Designing a minibinder against lipoate--protein ligase

Our target is lipoate--protein ligase from Euryarchaeota, with this sequence: MKIFEYKPIGGKLISISFNYSNSIFSEVKIYGDFFIFPEEAIEILEKSIEGKSYSELSDTIDNFLSLGVRFYGITKQDLIEVFRGAINEK

We start from this minibinder: SQELVERRRAMSPAERVEFARRMADEHGPGAELEAEYTDPQGRRFLYRFRFERDSSGEPFALVGRRRLQ

A model of the two together, with the target as the first chain:
């Protein structure tokens, strides 16, 4: 289980936990000081990342946002960065 | 409270809209609730709900979530 936090400049804290086996995400949980709309979206995002590689995150998040989901306090790039930092941590 | 998070999860979309409408009417725009929630695996979270109206006047809820341990 990996745990990682990232606070972008001018943004809200993002915290994640996940398993990373064979470069595939599983058991993903996303937390932080940001808000998300609609209410159910964070769990849908977590499920969308299950079984994905890091390289698939950009398209996964784009598809997720196209459904009308909005982040408040963070950006798509902030999310990508927290996962990138996490998989490169030693 | 634990009960609030569980109630929110069981609500239909229409029930969530009605809940948000009542919160905004009773407490003004931007009303917030906080609730601690322990998931089935024993992980503790602080859920934050913020109740707003969009530009058309439609009520909605924003959700934030922090891990407590």
């Amino acid at each position: 289980m990996k745990i990682f936090e990232y606070k972008p400049i001018g943004g809200k804290l993002i915290s994640i936990s996940f398993n990373y086996s064979n470069s595939i995400f599983s058991e993903v949980k996303i937390y932080g000081d940001f808000f998300i709309f609609p209410e159910e979206a964070i769990e849908i995002l977590e499920k969308s990342i299950e079984g994905k590689s890091y390289s698939e995150l950009s398209d996964t998040i784009d598809n997720f946002l196209s459904l009308g989901v909005r982040f408040y306090g963070i950006t798509k790039q902030d999310l990508i960065e927290v996962f990138r930092g996490a998989i490169n941590e030693k | 409270s634990q009960e609030l998070v569980e109630r929110r999860r069981a609500m239909s979309p229409a029930e969530r809209v009605e809940f948000a409408r009542r919160m905004a009417d009773e407490h003004g725009p931007g009303a917030e609730l906080e609730a601690e929630y322990t998931d089935p695996q024993g992980r503790r979270f602080l859920y934050r709900f913020r109740f707003e109206r969009d530009s058309s006047g439609e009520p909605f809820a924003l959700v934030g979530r922090r891990r407590l341990q």

Every structure and effect described here comes from a computed model of the interface, not from measurement.

We begin with p.Ala61His+p.Arg66Asn. Of the two, the starting design and this mutant, the better predicted binder is the starting design, by far. In the binder's third strand, Ala61 only grazes target Phe37 and Glu39, while Arg66 forms a salt bridge with target Asp33. The mutant cannot be placed reliably on the target. Crowding by histidine or the loss of charge could be responsible, but we cannot separate them.

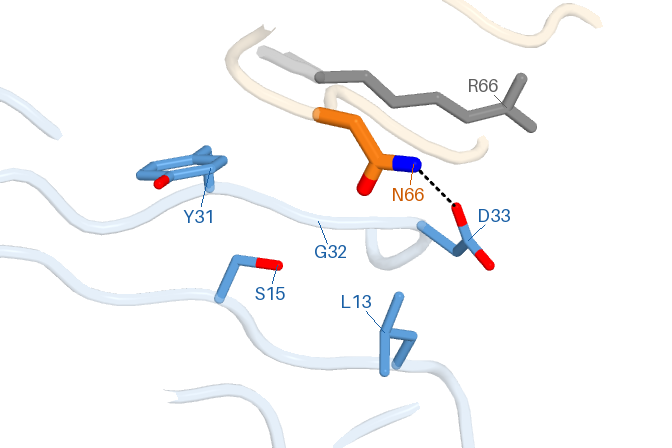
Here is p.Arg66Asn near target Tyr31, Gly32 and Asp33, with the old side chain in gray, the new one in orange and target residues in blue. These views use one predicted model apiece and draw its polar contacts as dashes; the description keeps to bonds found in a majority of the models.

Computationally, the binder carrying p.Arg48Ala+p.Arg67Phe binds less well than the starting design, which we keep. Binder Arg48, in the second strand, rests against target Phe35, and binder Arg67, in the third, against target Tyr31. Alanine is probably too short to cover Phe35, although without a trustworthy model of this complex we cannot single out either replacement.

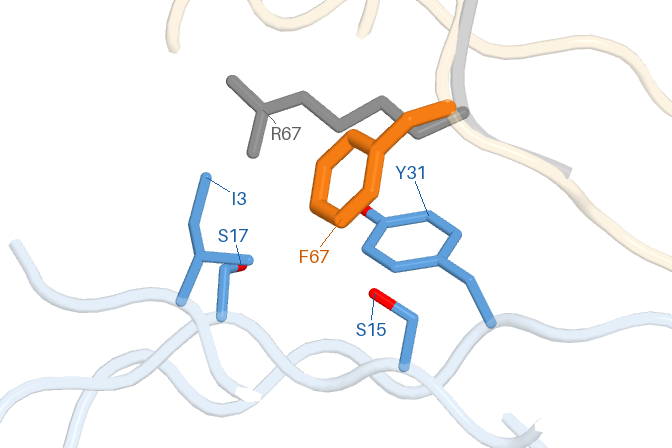
This is p.Arg67Phe beside target Ile3, Ser15, Ser17 and Tyr31.

As a result of p.Val63Leu, predicted affinity is essentially neither gained nor lost, so the starting design stays. Either residue lies against target Glu39 and makes a backbone hydrogen bond from the third strand to target Ile36. That bond needs no particular side chain, which may explain the tolerance.

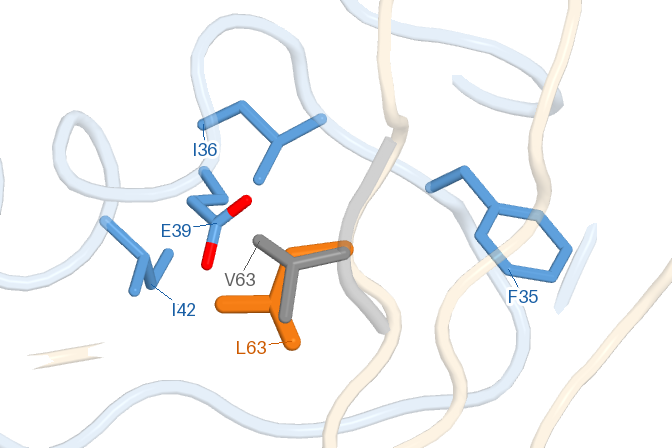
We see p.Val63Leu among target Phe35, Ile36, Glu39 and Ile42.

The binder bearing p.Leu62Phe+p.Gly64Glu is predicted to fall far short of the starting design. In the third strand, binder Leu62 nestles against target Phe35, Phe37 and Tyr72, and binder Gly64 just brushes target Phe34 and Phe35. No dependable binding arrangement emerges for the mutant. A charged side chain may fit poorly beside those rings, but the pair does not isolate that effect.

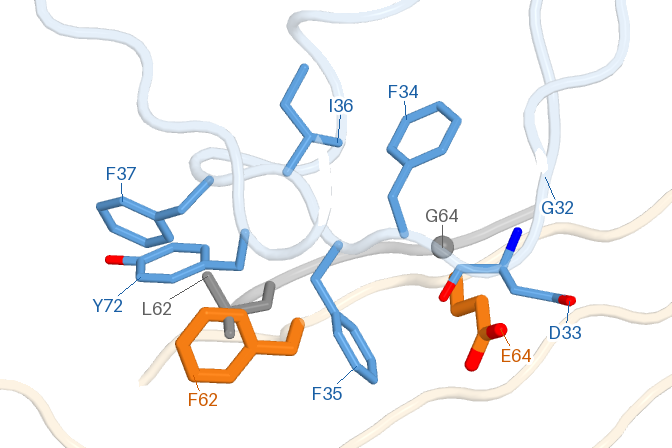
This view shows p.Leu62Phe+p.Gly64Glu with target Phe34, Phe35, Phe37 and Tyr72.

With p.Arg43Trp in place, the binder is predicted to outperform the starting design by a wide margin, and it becomes the best design so far. Binder Arg43, in the second strand, holds a positive charge against the likewise positive target Lys29. Tryptophan instead spreads a neutral ring over target Met1, Ser17, Lys29 and Tyr31. Lys29 also gains a salt bridge with binder Asp39 and a hydrogen bond with binder Gln41. Relief of repulsion and broader packing probably both help.

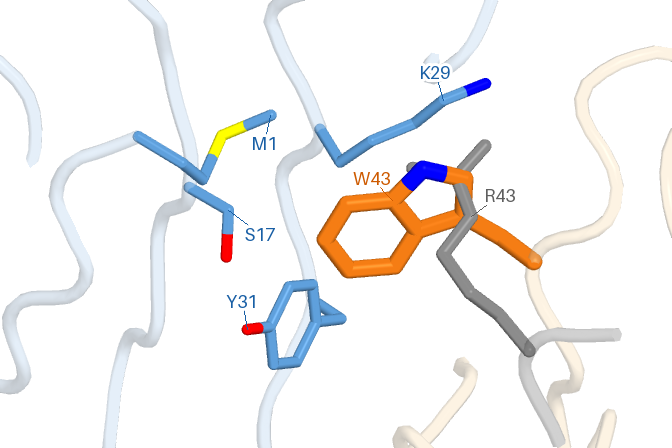
Here p.Arg43Trp appears with target Met1, Ser17, Lys29 and Tyr31.

Between the p.Arg8Trp mutant and the best design so far, the prediction strongly prefers the design we already have. Arg8, in the binder's first helix, lies along target Glu39 and forms a salt bridge with it. Tryptophan still touches that glutamate and even donates a hydrogen bond, so the missing ingredient seems to be positive charge.

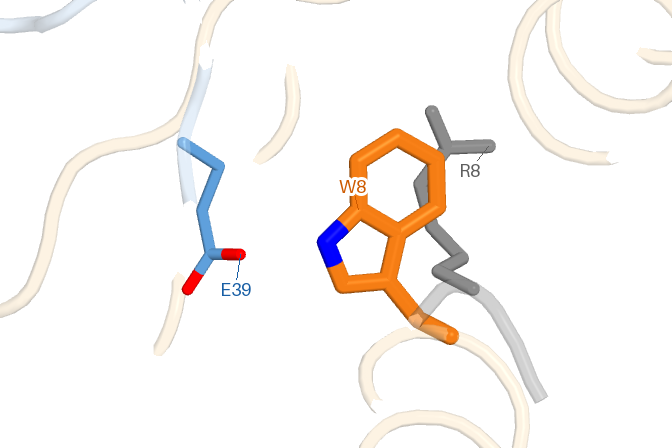
This is p.Arg8Trp beside target Glu39.

Computationally, the binder carrying p.Val63Leu+p.Arg67Pro binds more favorably than the best design so far, and we carry both replacements forward. Binder Leu63 keeps the backbone bond to target Ile36 and the contact with target Glu39, while Pro67, like the arginine before it, leans on target Tyr31. These contacts do not explain the gain. Proline might stiffen the end of the strand, but it is not tested alone, and leucine's earlier neutral result comes from a different background.

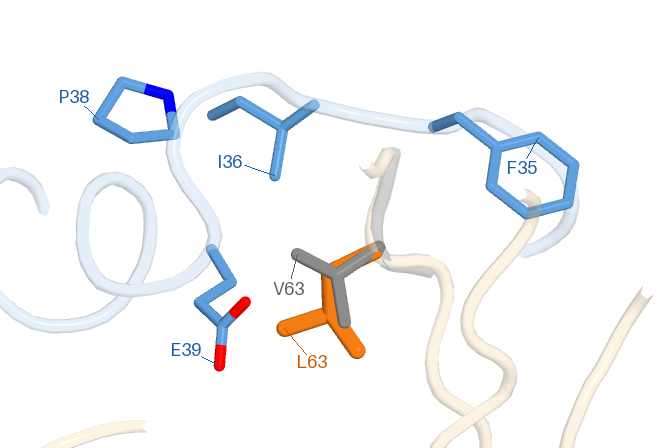
We see p.Val63Leu with target Phe35, Ile36, Pro38 and Glu39.

As a result of p.Arg8Leu, much predicted affinity is lost, and we keep the arginine. Leucine in the binder's first helix scarcely reaches target Glu39, and its hydrocarbon side chain offers a carboxylate nothing to replace the salt bridge.

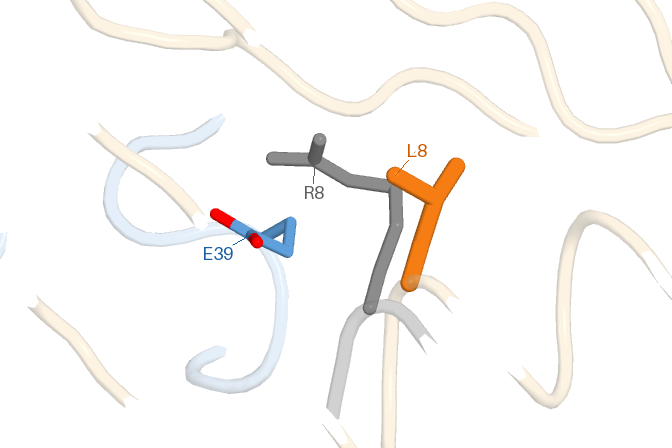
Here is p.Arg8Leu near target Glu39.

The binder bearing p.Arg65Glu is predicted to perform far below the best design so far. From the third strand, binder Arg65 hydrogen-bonds to the backbone of target Ile30, pairs its own backbone with target Gly32, touches target Ile42 and forms a salt bridge with target Glu46. The mutant has no reliable placement. Reversing the charge plausibly turns attraction to Glu46 into repulsion.

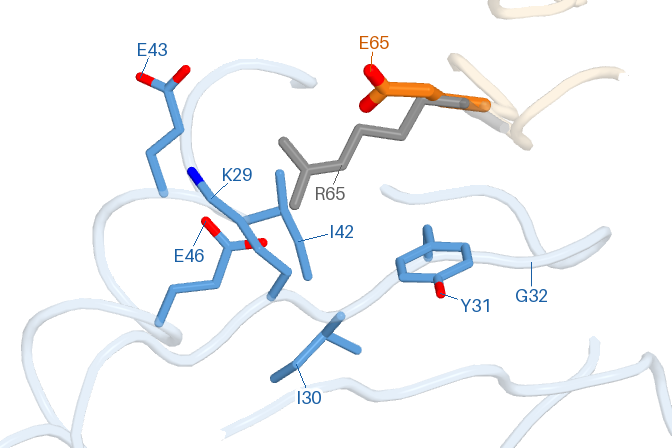
This view shows p.Arg65Glu among target Ile30, Gly32, Ile42 and Glu46.

With p.Arg65Met in place, the modelled binder also falls far behind the best design so far, so Arg65 stays. Again the binding arrangement is uncertain. Methionine is long and neutral, which suggests that avoiding repulsion is not enough: the site appears to need arginine's charge, its hydrogen-bond donors, or both.

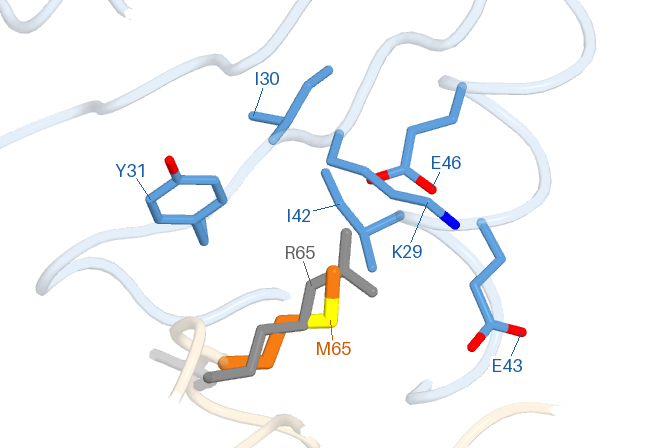
Here p.Arg65Met is laid onto the earlier design's pose, near target Ile30, Ile42 and Glu46.

Of the p.Arg8Val+p.Phe60Tyr mutant and the best design so far, the latter is much the better predicted binder. In the third strand, binder Tyr60 meets target Phe37 just as phenylalanine does. Binder Val8, however, hardly reaches target Glu39, and binder Tyr47 loses its hydrogen bond to target Glu43. The lost salt bridge at position 8 is the likelier cause, though tyrosine's own effect is unknown.

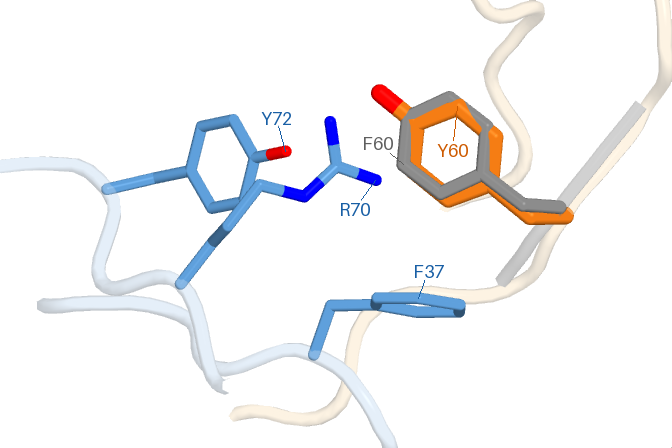
This is p.Phe60Tyr beside target Phe37, Arg70 and Tyr72.

Computationally, the binder carrying p.Arg66Tyr binds comparably to the best design so far, and we leave it aside. The salt bridge to target Asp33 gives way to a hydrogen bond with the same residue and packing against target Gly32 and Asp33. It looks like an even trade.

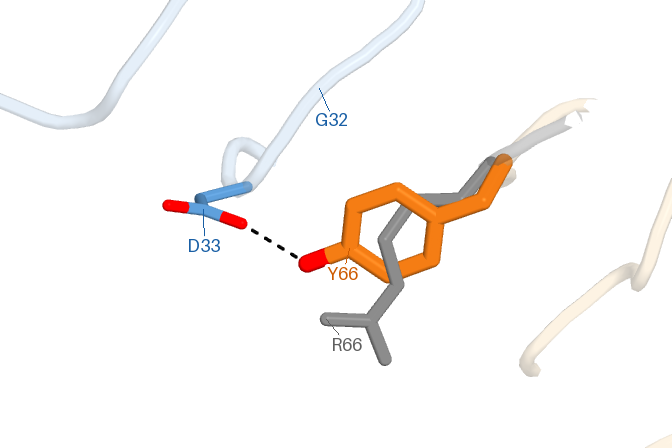
We see p.Arg66Tyr with target Gly32 and Asp33.

As a result of p.Arg8Tyr+p.Ala10Ser, predicted affinity drops sharply, and neither replacement is kept. Both sit in the binder's first helix, where position 10 has no lasting target contact before or after. Tyr8 touches target Glu39 without the salt bridge. Binder Arg9 now pairs with that glutamate, but apparently cannot stand in for Arg8.

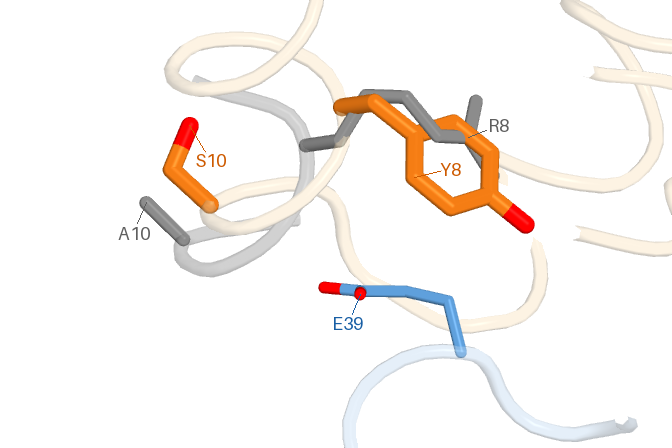
This view shows p.Arg8Tyr+p.Ala10Ser with target Glu39.

The binder bearing p.Leu62Phe is predicted to perform like the best design so far, so leucine stays. Leucine contacts target Phe35 and Tyr72, and the larger ring also reaches target Ile36, Phe37, Arg70 and Phe71. More contact, then, need not mean a better design. This tolerance also casts suspicion on p.Gly64Glu in the earlier pair, although the background has since changed.

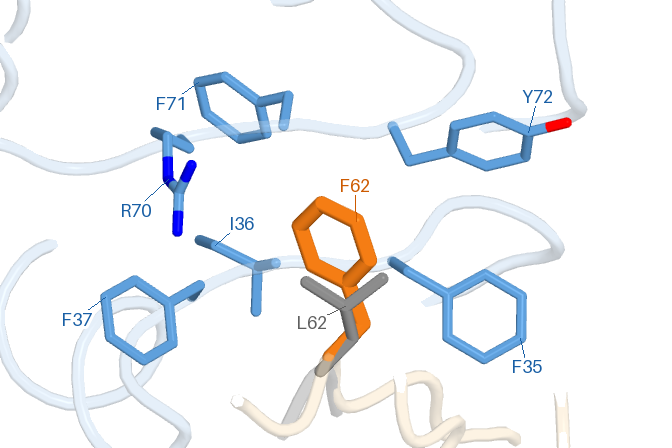
Here is p.Leu62Phe among target Phe35, Ile36, Phe37, Arg70, Phe71 and Tyr72.

With p.Glu3Asp in place, the binder outperforms the best design so far in the prediction, and we adopt it. This shortens an acidic side chain in the first helix. Neither version makes steady contact with the target, so the contacts offer no explanation.

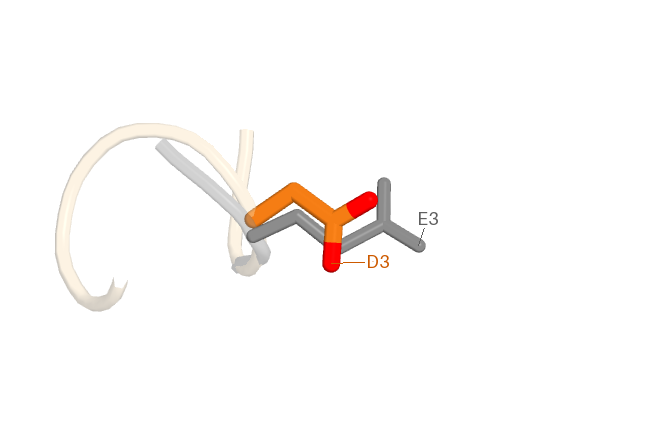
This is p.Glu3Asp, with no target residue close enough to draw.

Between the p.Phe45Leu mutant and the best design so far, the better predicted binder is the existing design. Both side chains reach from the binder's second strand to target Tyr31. Since the contact survives, its quality may be what matters, with a flat aromatic ring suiting tyrosine better than a branched chain does.

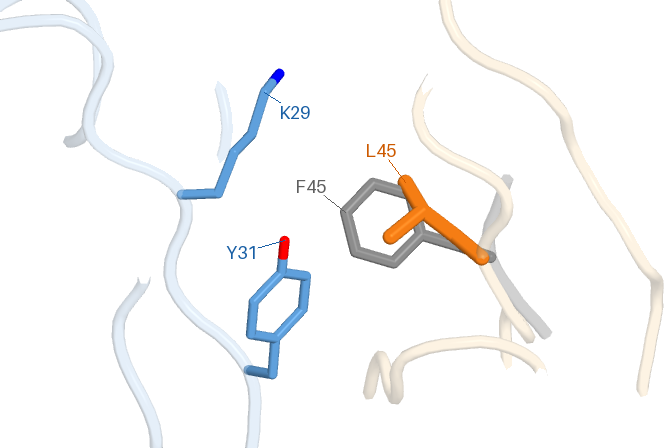
We see p.Phe45Leu beside target Lys29 and Tyr31.

Computationally, the binder carrying p.Arg8Met binds far less favorably than the best design so far. Methionine makes only glancing contact with target Glu39 and cannot form the salt bridge. Flexible, branched and aromatic neutral residues all fare poorly here, which points again to charge.

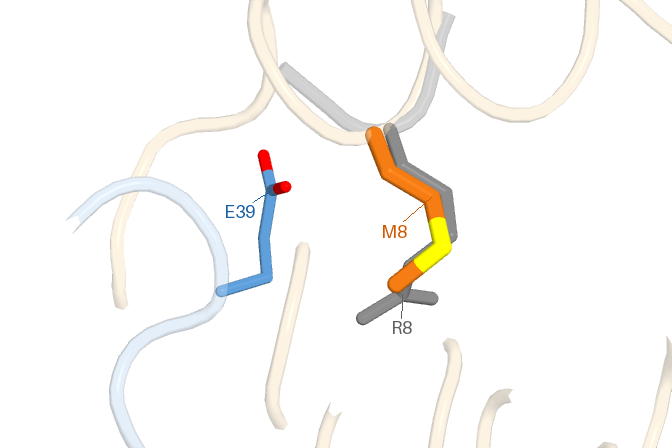
Here p.Arg8Met appears with target Glu39.

As a result of p.Trp43Arg, a great deal of predicted affinity is lost, so tryptophan remains. The ring lying on target Ser17 and Lys29 gives way to a positive charge beside that lysine, and binder Asp39 and Gln41 lose their bonds to it. This reversal supports our earlier reading of the site.

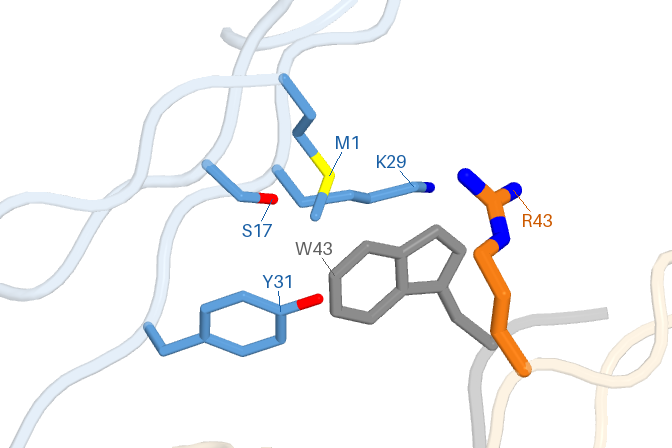
This is p.Trp43Arg with target Met1, Ser17, Lys29 and Tyr31.

The binder bearing p.Arg66Tyr, now made in the design that includes Asp3, is predicted to match the best design so far and is not adopted. Tyrosine preserves the contact with target Gly32 and again exchanges the salt bridge to target Asp33 for packing and a hydrogen bond.

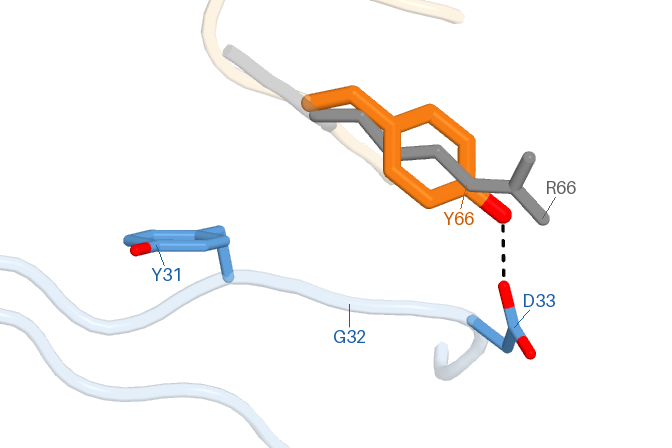
We see p.Arg66Tyr near target Tyr31, Gly32 and Asp33.

The best design overall carries p.Glu3Asp+p.Arg43Trp+p.Val63Leu+p.Arg67Pro. It is predicted to bind far better than the starting design, through a confidently modelled interface, and this is its sequence: SQDLVERRRAMSPAERVEFARRMADEHGPGAELEAEYTDPQGWRFLYRFRFERDSSGEPFALLGRRPLQ

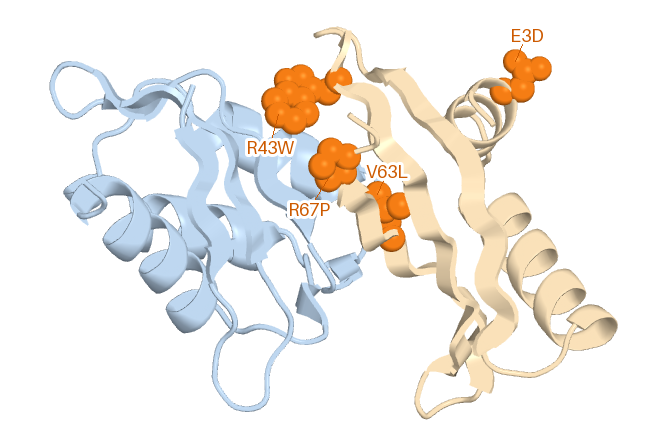
The whole final complex has the target in pale blue and the binder in pale orange, with side chains that differ from the start as orange spheres.

So what does this target want? The predictions favor a binder strand that pairs its backbone with target Gly32 and Ile36, supported by positive charge facing the target's glutamates. Binder Arg8 against target Glu39 and binder Arg65 against target Glu46 tolerate none of the replacements tried. Binder Arg9 and Arg16 add salt bridges to the same acidic region, though neither is tested. Near target Lys29 the preference changes to a broad neutral ring at binder position 43, with Asp39 and Gln41 as the binder's polar partners.

The predictions also favor an aromatic residue at binder position 45 against target Tyr31, and Leu63 together with Pro67. Binder Asp3 is preferred for reasons the contacts do not reveal. There is some freedom at binder position 62, where leucine or phenylalanine covers target Phe35 and Tyr72, and at 66, where arginine or tyrosine engages target Asp33. What they disfavor is removing the binder's arginine at 8 or 65, putting a positive charge at 43, trading the ring at 45 for leucine and, less certainly, replacing Gly64 with an acidic side chain.